Researcher: A tryptophan sits on a short strand of this target, a Rieske (2Fe-2S) protein from Pseudomonadota, surrounded by loops. The binder is a nanobody, numbered sequentially rather than by an antibody scheme.

The target sequence is: MPDFKDVLPLDRIPPGKSTTVEVDGKTVALFNVDGTIHAIADACLHAGQSLGYGILQGKVVRCRAHGWRYDVTTGEIVGVPGSGVACYQARVENGQVQVAVA

The starting design is: QVQLQESGGGLVQPGGSLRLSCAASGSISSVNIMGWYRQTPGNQRELVATINPYDEPRYADSLKGRFTISRENAENTVYLQMNSLKPEDTAIYYCKYLELGRYAGFEEYWGQGTQVTVSS

Modeller: Every structure and outcome here is computed, and none is measured.

Researcher: The binder's E56, in CDR2, hydrogen-bonds to the backbone of target A86, and its L100, in CDR3, rests on target L45 and that tryptophan, W68. Will the target be bound less tightly after E56->Y/L100->W?

Modeller: Yes, less tightly, by prediction. W100 additionally reaches target I77, but Y56 only leans on A86, and hydrogen bonds to target C44 and W68 disappear. The bulky rings may displace neighbouring polar contacts.

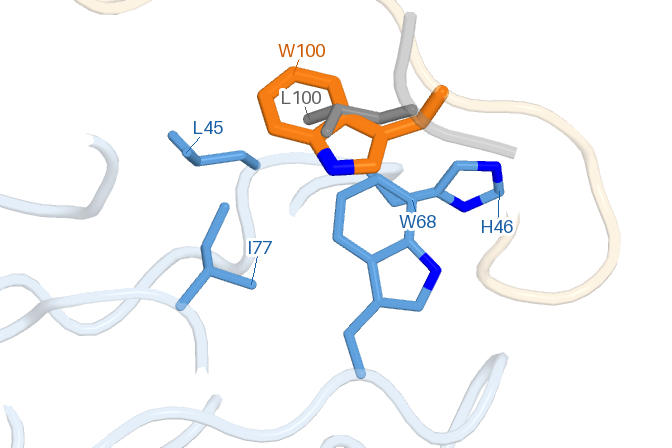
L100->W beside target L45, H46, W68 and I77, with the old side chain gray, the new orange and the target blue. These views use one predicted model apiece and draw its polar contacts as dashes; the text goes by what most predictions agree on, which may be fewer bonds.

Researcher: In CDR2, N52 touches target L45 and bonds to the G84 backbone, while F106 in CDR3 covers target W68 and V80. Is N52->Y/F106->L better, worse or the same?

Modeller: Far worse, as predicted, with no reliable bound arrangement. Tyrosine may not fit the small amide's space, or leucine may cover too little.

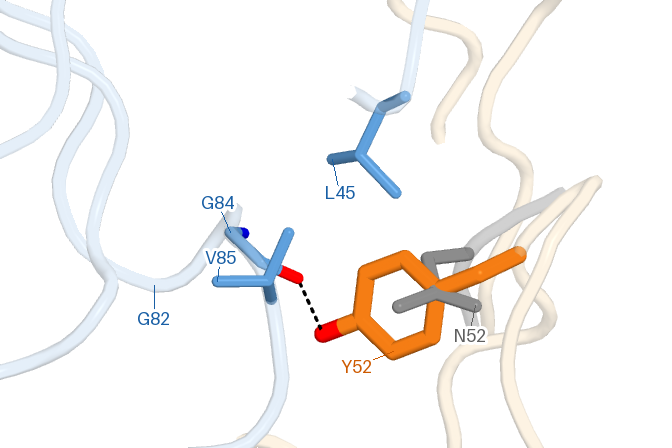
N52->Y near target L45, G82, G84 and V85.

Researcher: How does E56->Q/G101->K fare? E56 has its bond to target A86, and the backbone of G101, in CDR3, bonds to target H46 and W68.

Modeller: It fares better in the prediction and becomes the working design. Q56 keeps the bond and also nestles against A86. K101 retains the W68 bond, and binder R102 takes over the one to H46, though the C44 bond goes. A neutral amide may suit the target's backbone better than an acid, but lysine could also contribute.

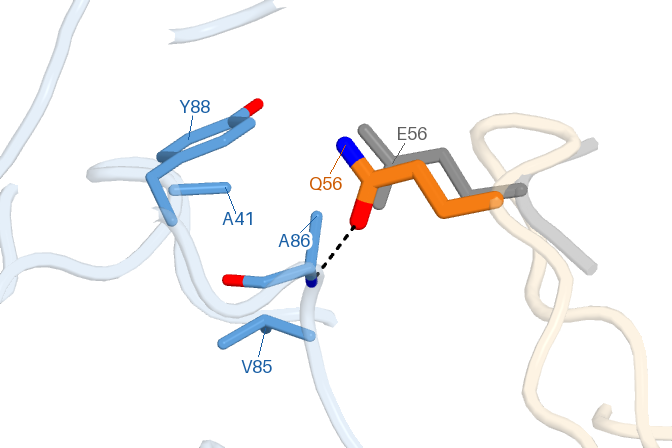
E56->Q near target A41, V85, A86 and Y88.

Researcher: V31 in CDR1 touches target H46. R58 in CDR2 bonds to the backbone of target T74, G75 and V85 and touches G82. How does V31->A/R58->K change affinity?

Modeller: It probably raises predicted affinity, so both edits are carried forward. A31 still meets H46. K58 keeps the T74 and V85 bonds and lies along target E76, S83 and G84, while binder L100 gains H46. Lysine's positive charge plausibly suits the backbone carbonyls and acidic E76.

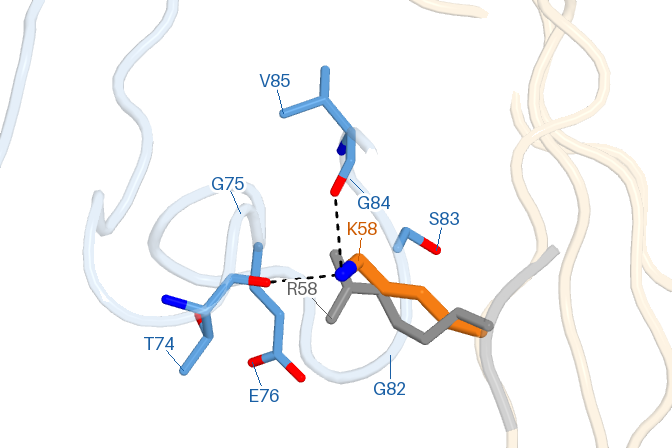
R58->K among target T74, G75, E76 and G82 through V85.

Researcher: L100 now contacts target L45, H46 and W68, and Y103 in CDR3 pairs backbone to backbone with target H66. Does L100->P/Y103->L loosen binding?

Modeller: Yes, binding is expected to loosen. P100 retains only W68, L103 merely grazes it, and binder K101 loses its bond there. Proline probably reaches too little of this hydrophobic patch and may bend the loop.

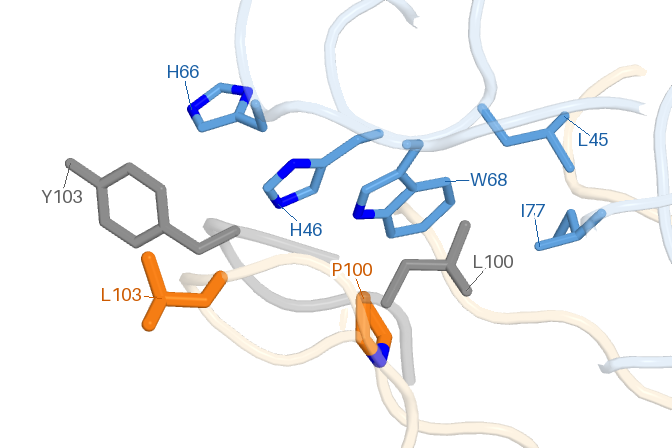
L100->P/Y103->L near target L45, H46, H66, W68 and I77.

Researcher: T50 in CDR2 bonds to the backbone of target G82, and L100 covers the patch just described. Is T50->P/L100->I better or worse than the working design?

Modeller: Far worse, computationally, and no convincing complex emerges. Proline lacks threonine's hydroxyl and can disrupt a strand, while isoleucine branches nearer the backbone than leucine. Either could be responsible.

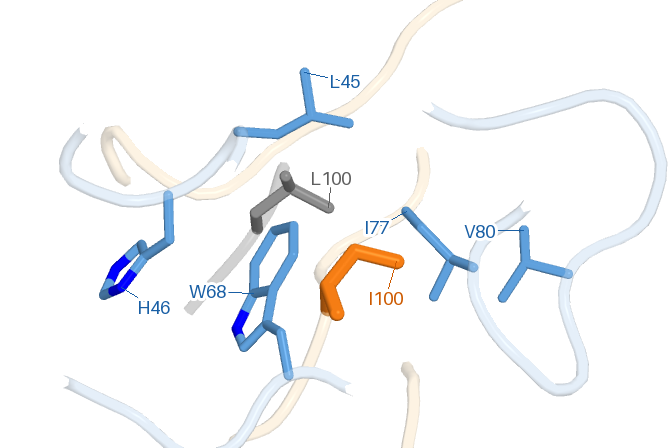
L100->I near target L45, H46, W68, I77 and V80.

Researcher: N52 holds target L45 and G84, while G105 in CDR3 just brushes target W68. How does N52->I/G105->S fare?

Modeller: It fares far worse in the model, which cannot place the binder with confidence. Isoleucine has no side-chain hydrogen bond to offer G84, a likely cost, though serine may also matter.

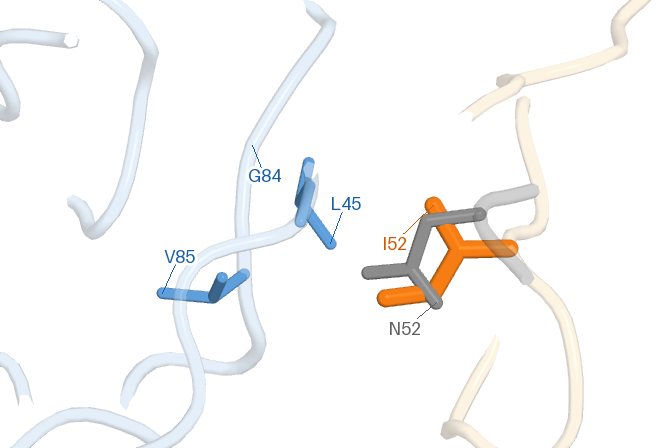
N52->I near target L45, G84 and V85.

Researcher: What does T50->S/Y54->W do to affinity? T50 bonds to target G82, and Y54, in CDR2, lies on target A43 and L45.

Modeller: It probably lowers the computed affinity. S50 keeps its bond, and W54 adds a bond to the A43 backbone and contact with target G48. However, binder A31 and L100 both leave target H46, so the larger ring may shift the binder.

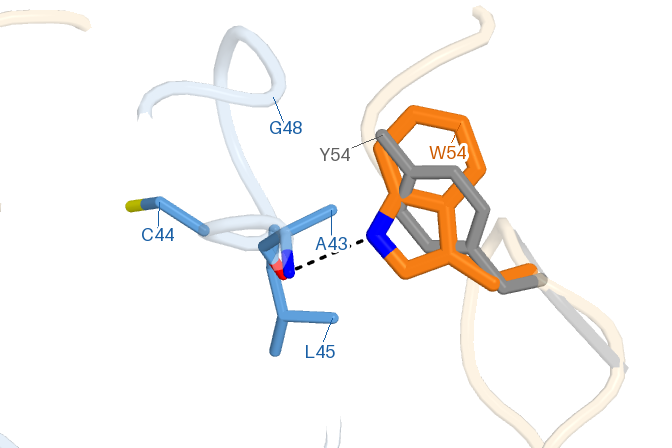
Y54->W beside target A43, C44, L45 and G48.

Researcher: I33 in CDR1 contacts target L45 and S83. A104 in CDR3 touches target W68 and shares a backbone bond with H66. Is binding less tight after I33->L/A104->L?

Modeller: No, it is predicted to be about equally tight, and the working design stays. L33 keeps both contacts. L104 meets target G67 and W68 without the H66 bond, while binder K101 and F106 lose their hold on W68. Gains and losses seem to cancel.

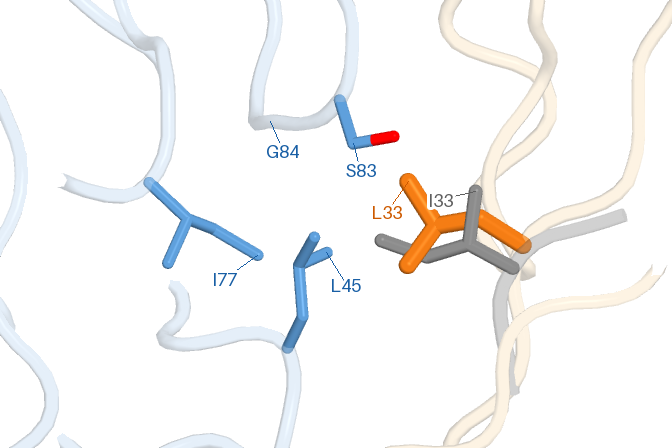
I33->L near target L45, I77, S83 and G84.

Researcher: N52 and L100 both touch target L45, with N52 also bonding to G84 and L100 reaching H46 and W68. Is N52->I/L100->Y better, worse or the same?

Modeller: Far worse, by prediction, with no trustworthy docking. Both variants containing I52 behave this way, which casts suspicion on losing the amide, although tyrosine could also crowd the patch.

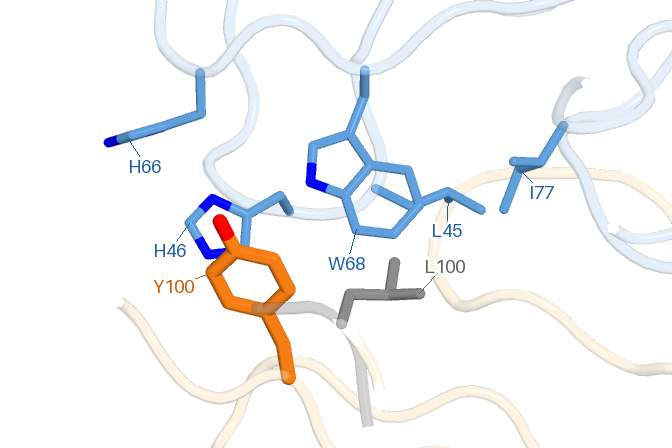
L100->Y, overlaid on the earlier design's pose, near target L45, H46, H66, W68 and I77.

Researcher: A104 has its contacts with target H66 and W68, and G105 grazes W68. How does A104->P/G105->R fare?

Modeller: It is predicted to fare better, and becomes the working design. Both new residues only skim W68, but binder Y103 now settles on target G67 and W68, and L100 extends to I77, while A31 leaves H46. Adding proline and removing glycine may stiffen CDR3 in a shape that presents those neighbours well.

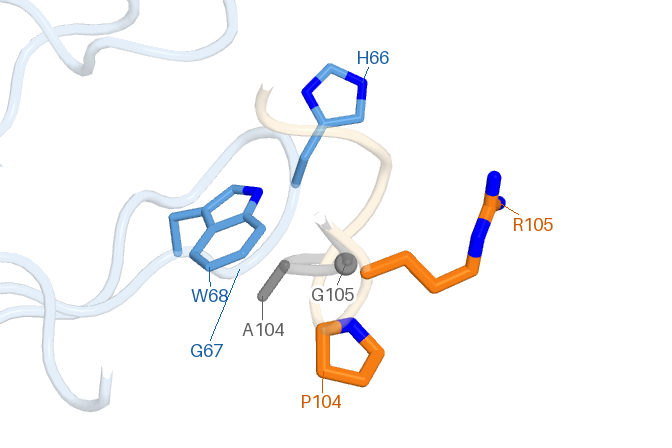
A104->P/G105->R near target H66, G67 and W68.

Researcher: With Y103 on target G67 and W68, and P104 skimming W68, how does Y103->N/P104->H change affinity?

Modeller: It probably leaves modelled affinity about unchanged, and isn't adopted. N103 pairs with the backbone of target H66. H104 contacts target W68, R69 and V78, bonding to the backbone of the last two. These gains may only offset losing the tyrosine's packing and binder L100's contact with I77.

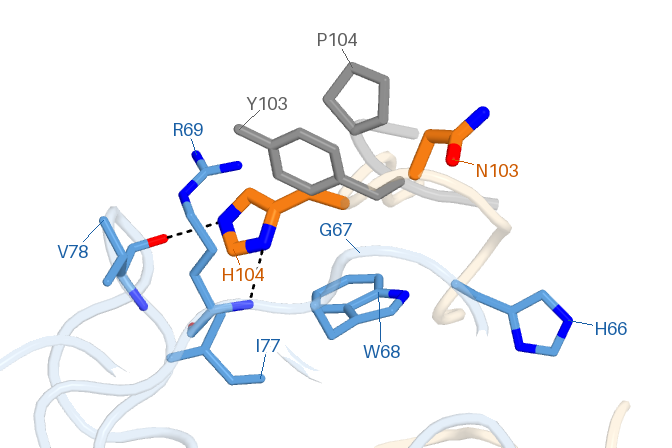
Y103->N/P104->H near target H66 through R69, I77 and V78.

Researcher: Y54 lies on target A43 and L45, and R102 in CDR3 lightly touches target H46 and W68. Is the target held less tightly after Y54->D/R102->L?

Modeller: Yes, much less tightly in the prediction. L102 finds target H66, but D54 makes no lasting contact, and binder Q56 loses its bond to A86. A short acid is probably a poor cover for this nonpolar surface.

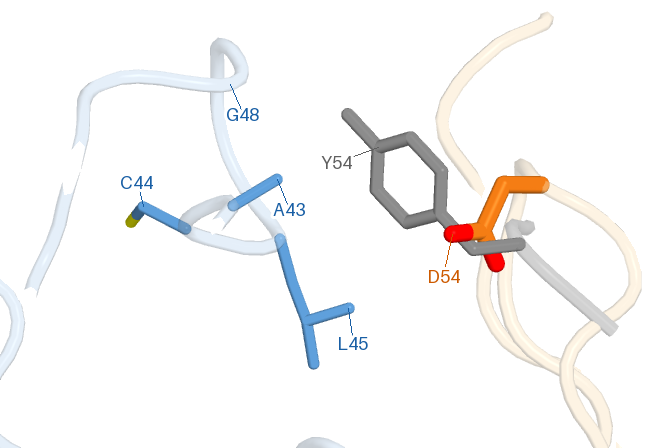
Y54->D near target A43, C44, L45 and G48.

Researcher: Is I33->M/Y54->L better or worse? I33 touches target L45 and S83, and Y54 spans A43 and L45.

Modeller: Far worse, as computed. M33 keeps both contacts, while L54 reaches only L45. That small loss hardly explains so large a drop, though it hints that hydrophobicity alone cannot replace the tyrosine.

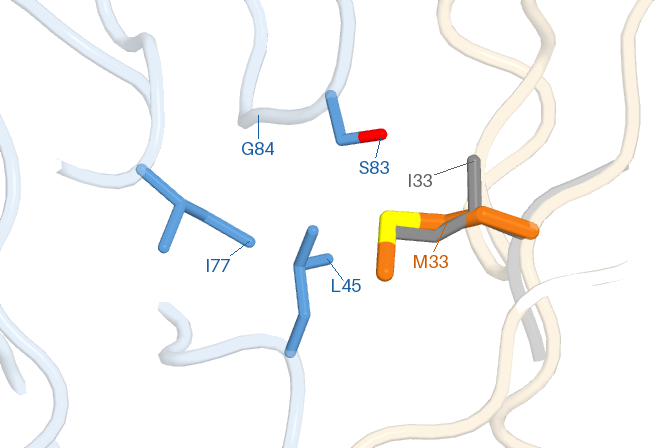
I33->M near target L45, I77, S83 and G84.

Researcher: Q56 bonds to and rests on target A86, and R105 grazes target W68. How does Q56->N/R105->P fare?

Modeller: It is expected to fare far worse. N56 touches A86 without the bond, P105 has no stable contact, and binder I33, Y54 and L100 lose target L45, A43 and H46 respectively. Asparagine may be too short, and consecutive prolines may distort CDR3.

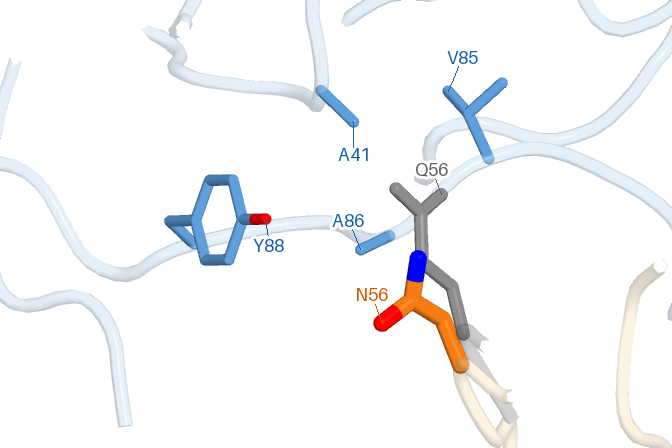
Q56->N near target A41, V85, A86 and Y88.

Researcher: L100 spans target L45, H46, W68 and I77, and Y103 covers G67 and W68. What does L100->T/Y103->F do to affinity?

Modeller: It probably lowers predicted affinity sharply. F103 preserves the ring's contacts, but T100 keeps only W68, and binder K101 loses its backbone bond. The small, polar threonine is the likelier cause.

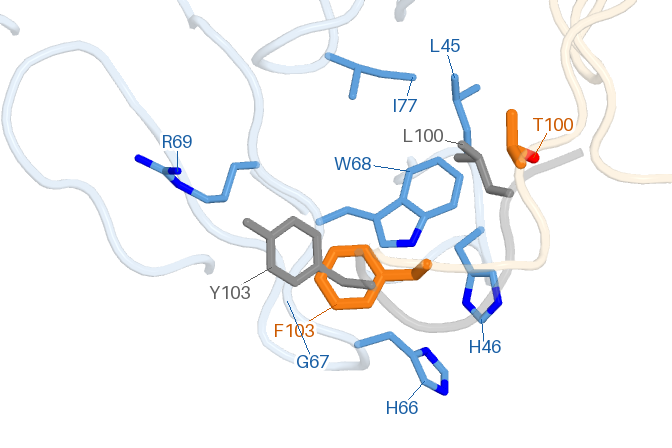
L100->T/Y103->F near target L45, H46, H66 through R69 and I77.

Researcher: Q56 bonds to target A86, and the K101 backbone to target W68. Does Q56->V/K101->A weaken binding?

Modeller: Yes, the prediction is much weaker. A101 keeps its backbone bond, whereas V56 touches A86 without bonding. That fits the results with tyrosine and asparagine at 56, though losing lysine's charge may also count.

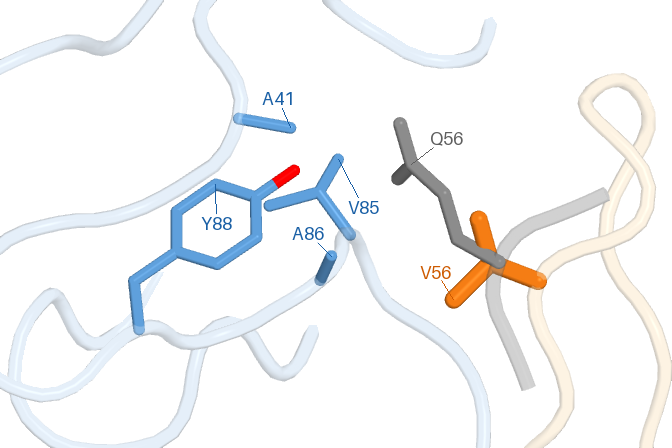
Q56->V near target A41, V85, A86 and Y88.

Researcher: I33 contacts target L45 and S83, and N52 holds L45 and G84. Is I33->Y/N52->W better, worse or the same?

Modeller: Far worse, in the model. W52 touches L45 but loses the G84 bond, which Y33 picks up. Binder T50 and Q56 also lose their bonds to target G82 and A86. The added bulk probably pushes CDR2 out of register.

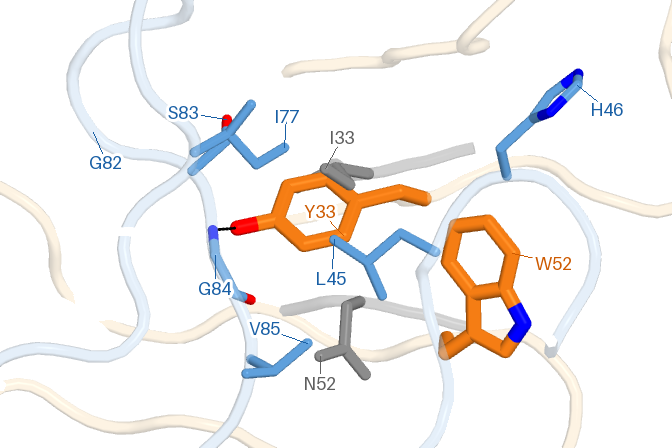
I33->Y/N52->W near target L45, H46, I77 and G82 through V85.

Researcher: Which design is best overall?

Modeller: The one carrying V31->A/E56->Q/R58->K/G101->K/A104->P/G105->R. It is predicted to bind far better than the start, with a confidently modelled interface.

Its sequence is: QVQLQESGGGLVQPGGSLRLSCAASGSISSANIMGWYRQTPGNQRELVATINPYDQPKYADSLKGRFTISRENAENTVYLQMNSLKPEDTAIYYCKYLELKRYPRFEEYWGQGTQVTVSS

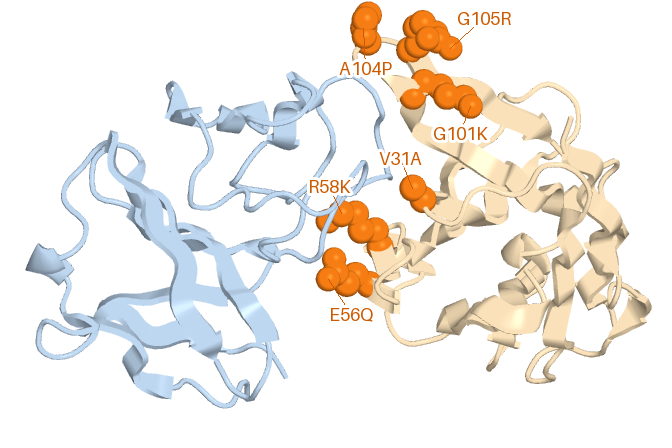
The final complex, target pale blue and binder pale orange, with side chains that differ from the start as orange spheres.

Researcher: What does this target want from a binder?

Modeller: The predictions favor hydrophobic cover around target L45 and W68. On the binder, that means leucine at 100, tyrosine at 54, isoleucine or leucine at 33, and F106 and L98 against target V80. Y103 adds cover, apparently helped by P104 and R105, though that stretch tolerates alternatives.

They also favor polar groups that reach the target's backbone: a hydroxyl at binder position 50 for G82, asparagine at 52 for G84, glutamine at 56 for A86, and lysine at 58 for T74 and V85. The backbone of binder K101 secures target W68.

Edits came in pairs, so individual credit is uncertain. Still, the predictions argue against bulky or nonpolar replacements at 52, residues at 56 that cannot bond to A86, and replacing L100 or Y54, even when a larger ring adds contacts of its own.